A surface built from both helices and loops poses a mixed chemical problem: a partner must fit its nonpolar side chains while compensating any polar group that it strips of water. The site considered here, on a bacterial MaoC-like domain-containing protein, was such a surface, and its partner was a 116-residue nanobody. Every structure and binding outcome described here was computed rather than measured.

Target sequence: MAVTWDQVQEGQELPVLKKNCTTQQLVQWAAGSGDFYQIHYDKDFAIGTGLKGIIVHGALKNAFLGQLVHDWVGNNARIQKYGCSYRGMDYPNEDILCKGVVTKKYEEGGNKLVDLNVWTETADGNKTTPGTATVVFN

Starting nanobody sequence: QVQLVESGGGLVQPRGSLRLSCAASGFTISTYPMSWYRQAPGKEREMVSTIFKGDGLENYSDSVKGRFTISRDNAKNTVYLHMNSLKPEDTAVYYCNAPHYKGIPWGQGTQVTVSS

Backbone model:
Amino acid sequence: MAVTWDQVQEGQELPVLKKNCTTQQLVQWAAGSGDFYQIHYDKDFAIGTGLKGIIVHGALKNAFLGQLVHDWVGNNARIQKYGCSYRGMDYPNEDILCKGVVTKKYEEGGNKLVDLNVWTETADGNKTTPGTATVVFN
Amino acid sequence: QVQLVESGGGLVQPRGSLRLSCAASGFTISTYPMSWYRQAPGKEREMVSTIFKGDGLENYSDSVKGRFTISRDNAKNTVYLHMNSLKPEDTAVYYCNAPHYKGIPWGQGTQVTVSS
């Protein structure tokens, strides 16, 4: 379940985390986060800008990638650094696949560190939210 | 008075590049989604790209994706369209607009012609 330091290998893929957001969940996220940009809840607004409909908040997808990493390391590590960019759209009621790969395993200043590429993609393989993370193992 | 002025068009060879500008006055572009459109003779105006407010999520039509880049300079109140790898099919008058600012008049546009 949770990976240990000795089990980590560069090139290793994380277990896929699958998400699927309802429009109601987007409303809940907007209320909790304070992000009321109309592309997340107003279909006519979103379509008027060229989108196919309302879209999932970037920050919510960012949170999904945090969960991807935490599910992988459990209590064996903590996230030291983490960020992503919002390159594409994810729509409610469509699968969001959260994926990651180990890019570097190293020690620095007495710390056991792992760098990751993490991203979300559609069922068709379109990468929508690329990012990176660094975890520090106990 | 709300006004949009497009510029930067011209005649260019295939695979060439152009940068279009859209100078806005009478409103602040940073608070609206801003879009580029194009209209070829005998065709309806079509949206080719949108830049959203805030950190600038960008959307592109399939026909320009990977070749065109939208950007803005909020200090200059100006939206740009950077066009690369131009094709004869990109020949059109290009316009900018704010799709959710009601009553904003279309500008004159700027002609882009890609020679065949």

Residues were numbered sequentially along each chain, without an antibody numbering scheme. Each variant was made from the best nanobody so far, called the parent, and compared with it.

The edit p.Pro99Ala replaced a CDR3 proline that only grazed target Gly48 and Thr49. The variant was expected to bind less avidly than the parent. It had no reliable placement on the target. Since the proline made so little contact, its ring may have served mainly to shape the loop.

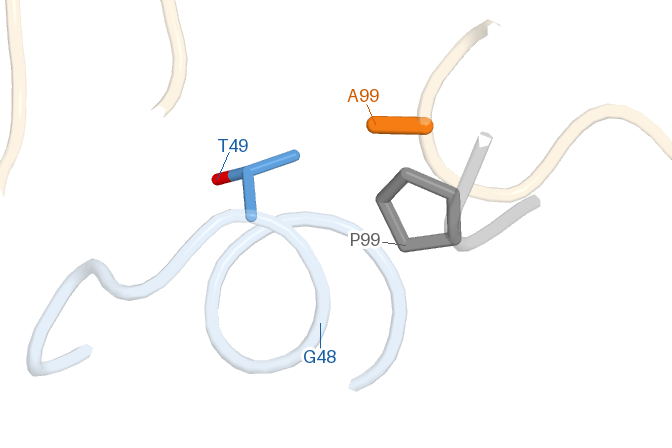
The site of p.Pro99Ala, with the old side chain in gray, the new one in orange, and target Gly48 and Thr49 in blue. These views use one predicted model apiece and draw its polar contacts as dashes; only those that persist from model to model count as bonds in the text.

In CDR2, p.Leu57Phe put an aromatic ring in place of a leucine that rested on target Met89. Modelling indicated a weaker interface. No dependable binding geometry emerged, and the larger, flatter side chain may have suited this spot less well than a branched one.

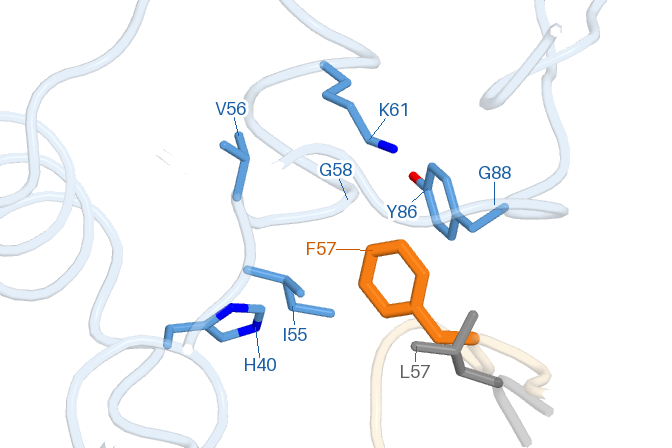
The edit p.Leu57Phe, with target residues including Ile55, Tyr86 and Gly88.

The edits p.Phe52Tyr and p.Leu57Ile came together. Binder Phe52, also in CDR2, lay against target Tyr37, Ile39, Thr49 and Leu51, and binder Leu57 against Met89. Introducing the pair sharply decreased predicted affinity, leaving the complex uncertain. A hydroxyl in largely nonpolar surroundings or the shifted branch of isoleucine could each have been responsible.

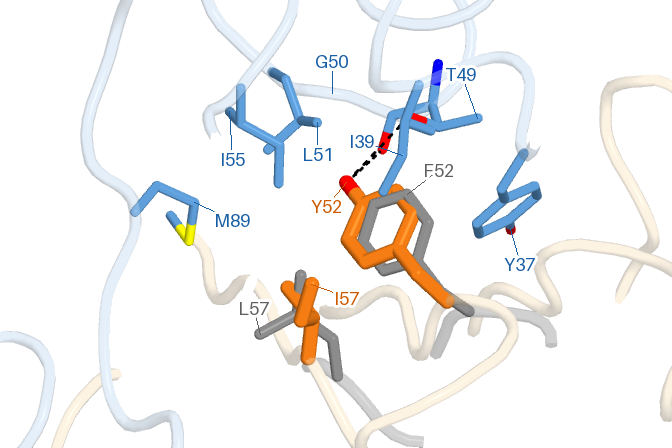
The edits p.Phe52Tyr and p.Leu57Ile, with target residues including Tyr37, Ile39, Leu51 and Met89.

Another variant combined p.Phe52Tyr, on that same patch, with p.Asn59Asp. The CDR2 asparagine hydrogen-bonded to the backbone of target Gly50 and touched Leu51 and Met89. Computed affinity fell steeply, and no trustworthy arrangement was found. Aspartate cannot donate a hydrogen bond as an amide does and is costly to bury, but its effect could not be separated from that of the tyrosine.

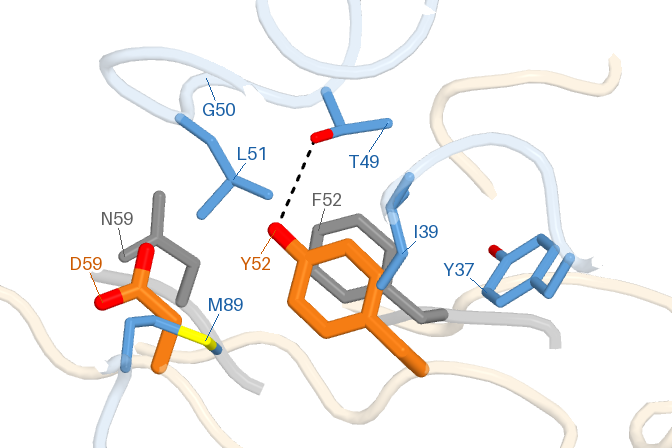
The edits p.Phe52Tyr and p.Asn59Asp, with target residues including Ile39, Thr49, Gly50 and Leu51.

The pair p.Leu57Met and p.Asn59Leu changed two side chains that met target Met89, the asparagine also being bonded to Gly50. This variant was predicted to perform far worse than the parent, and its contacts could not be assigned. Leucine could not have kept the side-chain hydrogen bond, although the more flexible methionine may also have carried a cost.

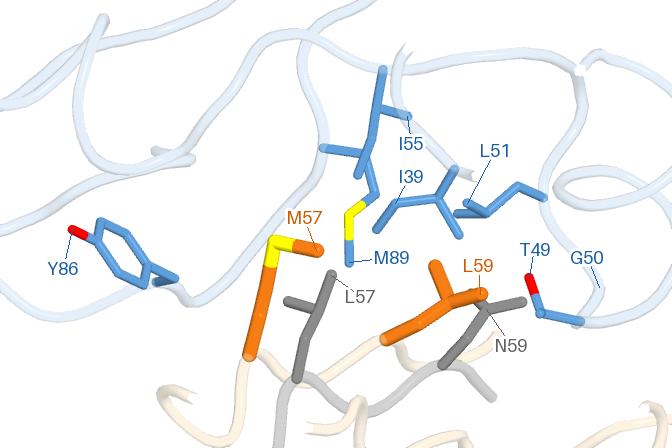
The edits p.Leu57Met and p.Asn59Leu, with target residues including Gly50, Leu51, Tyr86 and Met89.

With p.Phe52Leu and p.Glu58Met, CDR2 exchanged the ring lying on target Tyr37, Ile39, Thr49 and Leu51, along with a glutamate that brushed Met89. Modelled binding moved neither clearly up nor down, and the parent was kept. The new leucine only skimmed target Thr49 and Ile55, and the methionine remained marginal, but binder Leu57 gained contact with target Arg87. That gain may have offset the looser packing at position 52.

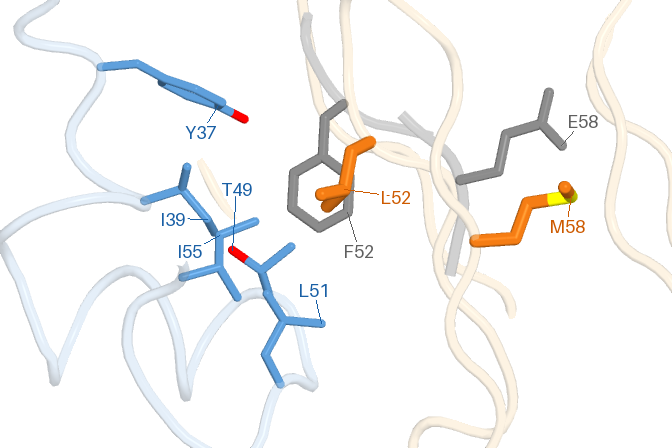
The variant carrying p.Phe52Leu and p.Glu58Met, with target Tyr37, Ile39, Thr49, Leu51 and Ile55.

In CDR3, p.His100Asn replaced a histidine that hydrogen-bonded to the backbone of target Phe45 and lay against Phe45 and Gly48. The variant was expected to bind more avidly, and it became the parent. Asparagine made the same bond and touched the same residues, so the contacts did not explain the gain. Perhaps a compact amide met the backbone with less strain than a ring.

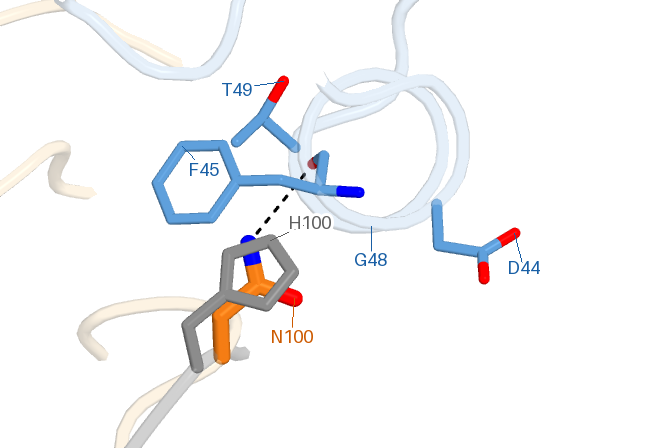
The edit p.His100Asn, with target Asp44, Phe45, Gly48 and Thr49.

The edit p.Asn100Met then exchanged that amide, bonded to target Phe45, for a longer thioether side chain. Modelling indicated a greatly weakened interface, with no well-defined complex. Histidine and asparagine could both hydrogen-bond to the target backbone, and methionine's inability to do likewise was a likely cause.

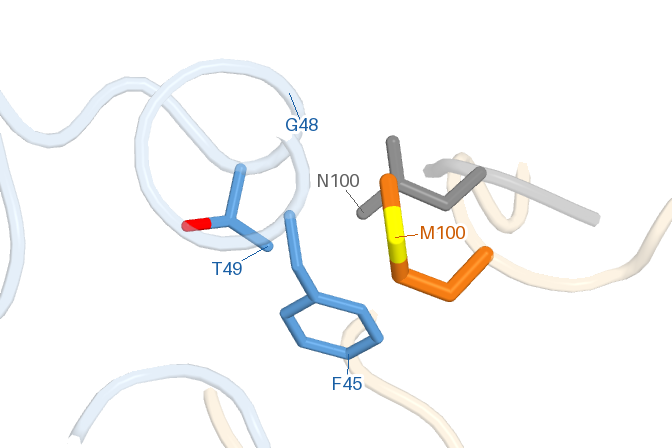
The edit p.Asn100Met, with target Phe45, Gly48 and Thr49.

The edits p.Lys53Thr and p.Leu57Ala shortened two CDR2 side chains. In this parent the lysine leaned on target Tyr37, while the leucine covered target Tyr86, Gly88 and Met89. Introducing both greatly decreased predicted affinity, and the nanobody could not be placed with confidence. Either shorter residue may have failed to reach its partners.

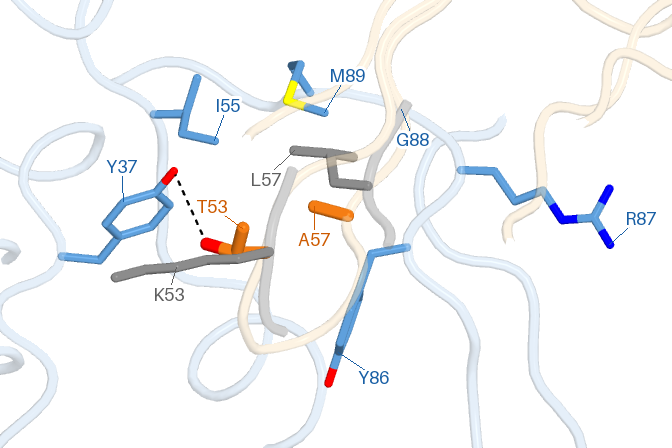
The edits p.Lys53Thr and p.Leu57Ala, with target residues including Tyr37, Tyr86, Gly88 and Met89.

On its own, p.Leu57Asp put a carboxylate where leucine had met target Tyr86, Gly88 and Met89. The variant's computed affinity dropped sharply, and its geometry was unresolved. Aspartate is branched like leucine but shorter and strongly hydrated, which suggested that this target loop favored a nonpolar cover, despite its Arg87.

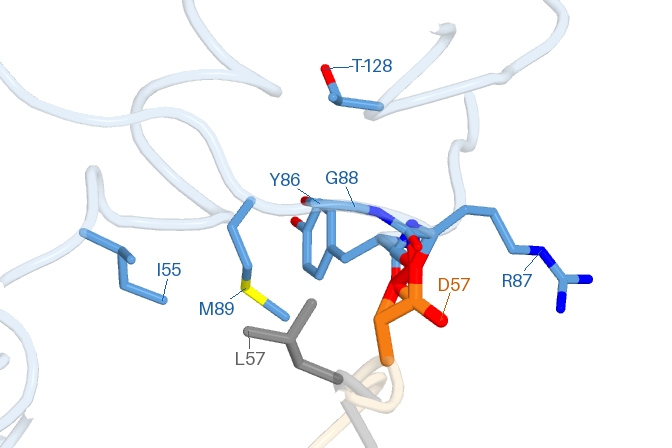
The edit p.Leu57Asp, with target residues including Tyr86, Arg87, Gly88 and Met89.

The pair p.Lys53Phe and p.Pro99Lys altered the lysine on target Tyr37 and the proline, which now sat against target Thr49. The variant was predicted to perform far worse than the parent and gave no dependable contacts. The result echoed the earlier loss of the proline, although a rigid ring at position 53 could equally have contributed.

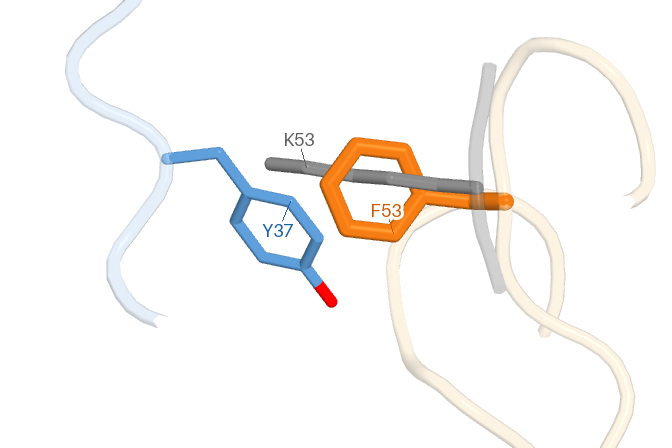
The edit p.Lys53Phe, with target Tyr37.

The edit p.Asn59Ser shortened the residue that bonded to the backbone of target Gly50 and rested on Leu51 and Met89. Modelled binding moved downward. Serine made only glancing contact with target Thr49, Gly50, Leu51 and Met89, and the hydrogen bond was gone. Polarity alone was apparently insufficient without the reach of the amide.

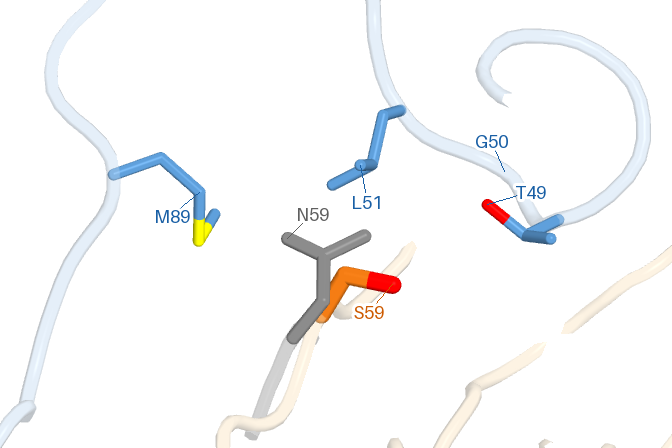
The edit p.Asn59Ser, with target Thr49, Gly50, Leu51 and Met89.

In CDR2, p.Asp55Met replaced an aspartate lying against target Tyr86. The variant was expected to bind about as avidly as the parent and was not carried forward. Methionine touched the same tyrosine, suggesting that this contact depended little on charge.

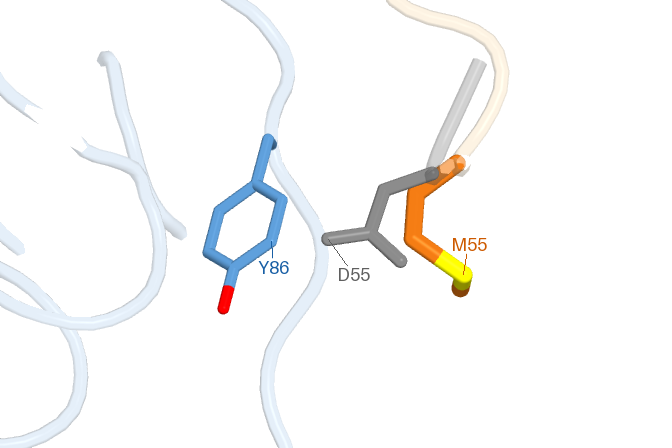
The edit p.Asp55Met, with target Tyr86.

The edits p.Pro33Asp and p.Asp55Glu changed a CDR1 proline resting on target Thr49 and the aspartate beside target Tyr86. Modelling indicated a stronger interface, and both edits passed into the parent. Binder Asp33 formed a hydrogen bond to target Tyr37, while Glu55 kept the Tyr86 contact. A carboxylate is a good acceptor for a phenolic hydroxyl, so the new bond offered a plausible explanation, though neither edit was tested alone.

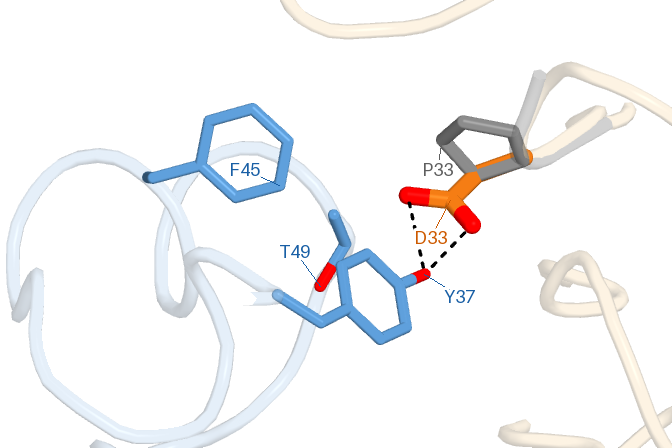
The edit p.Pro33Asp, with target Tyr37, Phe45 and Thr49.

The edit p.Gly103Asp added a side chain at a CDR3 position with no persistent target contact. It left predicted affinity essentially unchanged, and the parent stood. The aspartate found no lasting partner either, presumably keeping its charge in water.

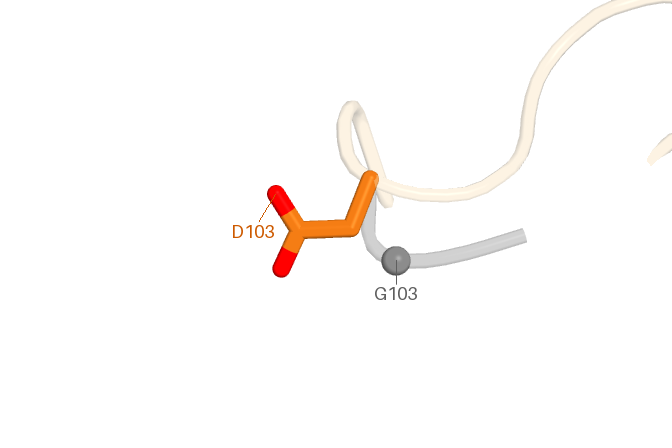
The edit p.Gly103Asp, with no target residue near enough to be drawn.

The pair p.Phe52Val and p.Asn100Ser replaced the ring on target Ile39, Thr49 and Leu51 and the amide bonded to target Phe45. Computed affinity decreased greatly, and no reliable complex emerged. Valine may have covered too little of the nonpolar patch, or serine may have fallen short of the backbone; the variant could not distinguish these losses.

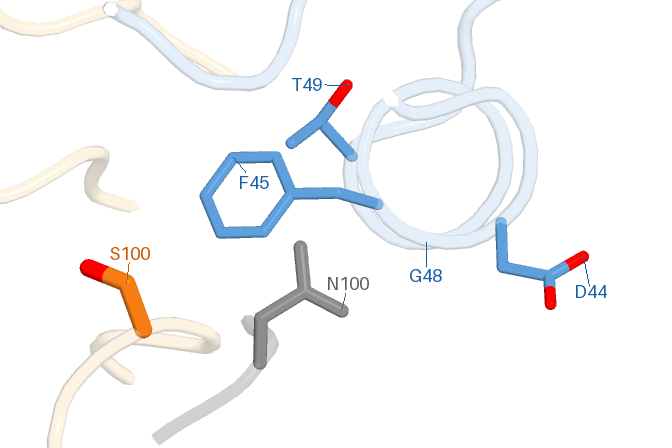
The edit p.Asn100Ser, overlaid on the parent's pose, with target Asp44, Phe45, Gly48 and Thr49.

In CDR2, p.Thr50Ala replaced a threonine that both touched target Thr49 and hydrogen-bonded to its backbone. The variant was predicted to perform far worse than the parent. Alanine scarcely reached Thr49, and binder Leu57 lost contact with target Gly88, although framework Met47 gained contact with target Gly50. The threonine's hydrogen bond and close fit probably helped hold the neighboring CDR2 residues in register.

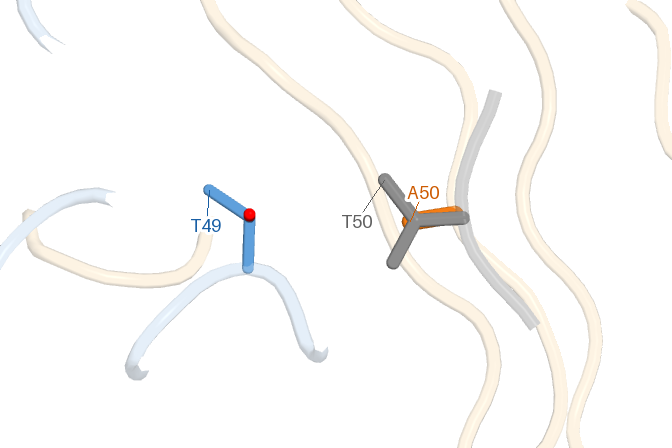
The edit p.Thr50Ala, with target Thr49.

The edits p.Lys53Arg and p.Glu58Thr exchanged the lysine on target Tyr37 and the glutamate at the edge of target Met89. Modelled binding moved upward, and the variant became the parent. Arginine stayed against Tyr37 and added a hydrogen bond to target Gln38, while threonine still only brushed Met89. The reach and hydrogen-bond donors of the guanidinium group could explain the gain, but a contribution from the threonine was not excluded.

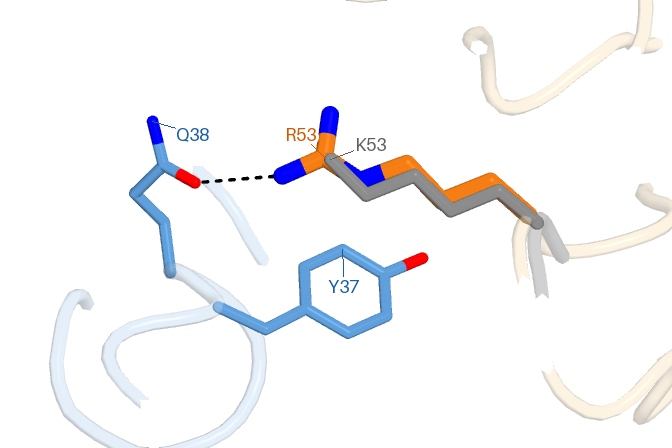
The edit p.Lys53Arg, with target Tyr37 and Gln38.

That variant was the best design overall, carrying p.Pro33Asp, p.Lys53Arg, p.Asp55Glu, p.Glu58Thr and p.His100Asn. It was predicted to bind far better than the starting nanobody, and its interface was modelled with confidence.

Final nanobody sequence: QVQLVESGGGLVQPRGSLRLSCAASGFTISTYDMSWYRQAPGKEREMVSTIFRGEGLTNYSDSVKGRFTISRDNAKNTVYLHMNSLKPEDTAVYYCNAPNYKGIPWGQGTQVTVSS

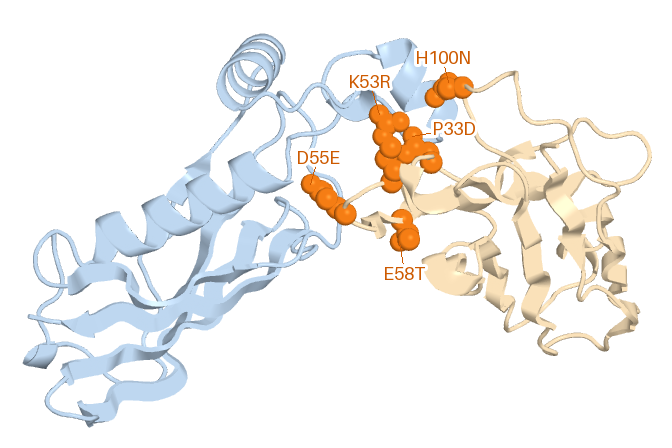
The whole final complex, with the target in pale blue, the binder in pale orange, and side chains that differ from the start as orange spheres.

Taken together, the predictions favored a binder that met the target's backbone with compact polar side chains of suitable reach: binder Thr50 at target Thr49, Asn59 at Gly50, and Asn100 at Phe45. Around these they favored nonpolar packing, with binder Phe52 on target Ile39, Thr49 and Leu51, Leu57 on the target loop from Arg87 to Met89, and Pro99 beside target Thr49. At target Tyr37 and Gln38, the preferred designs offered an acceptor, Asp33, and a long donor, Arg53, though each arrived with a second edit. Binder positions 55, 58 and 103 appeared tolerant of change.

The predictions disfavored removing the hydrogen-bonding groups at binder positions 50 and 100, shortening the amide at 59, replacing Pro99, and putting a carboxylate or an aromatic ring at 57. At position 52, leucine was tolerated in one pairing, whereas tyrosine and valine appeared only in paired edits with much weaker predicted binding, so phenylalanine remained the best-supported choice.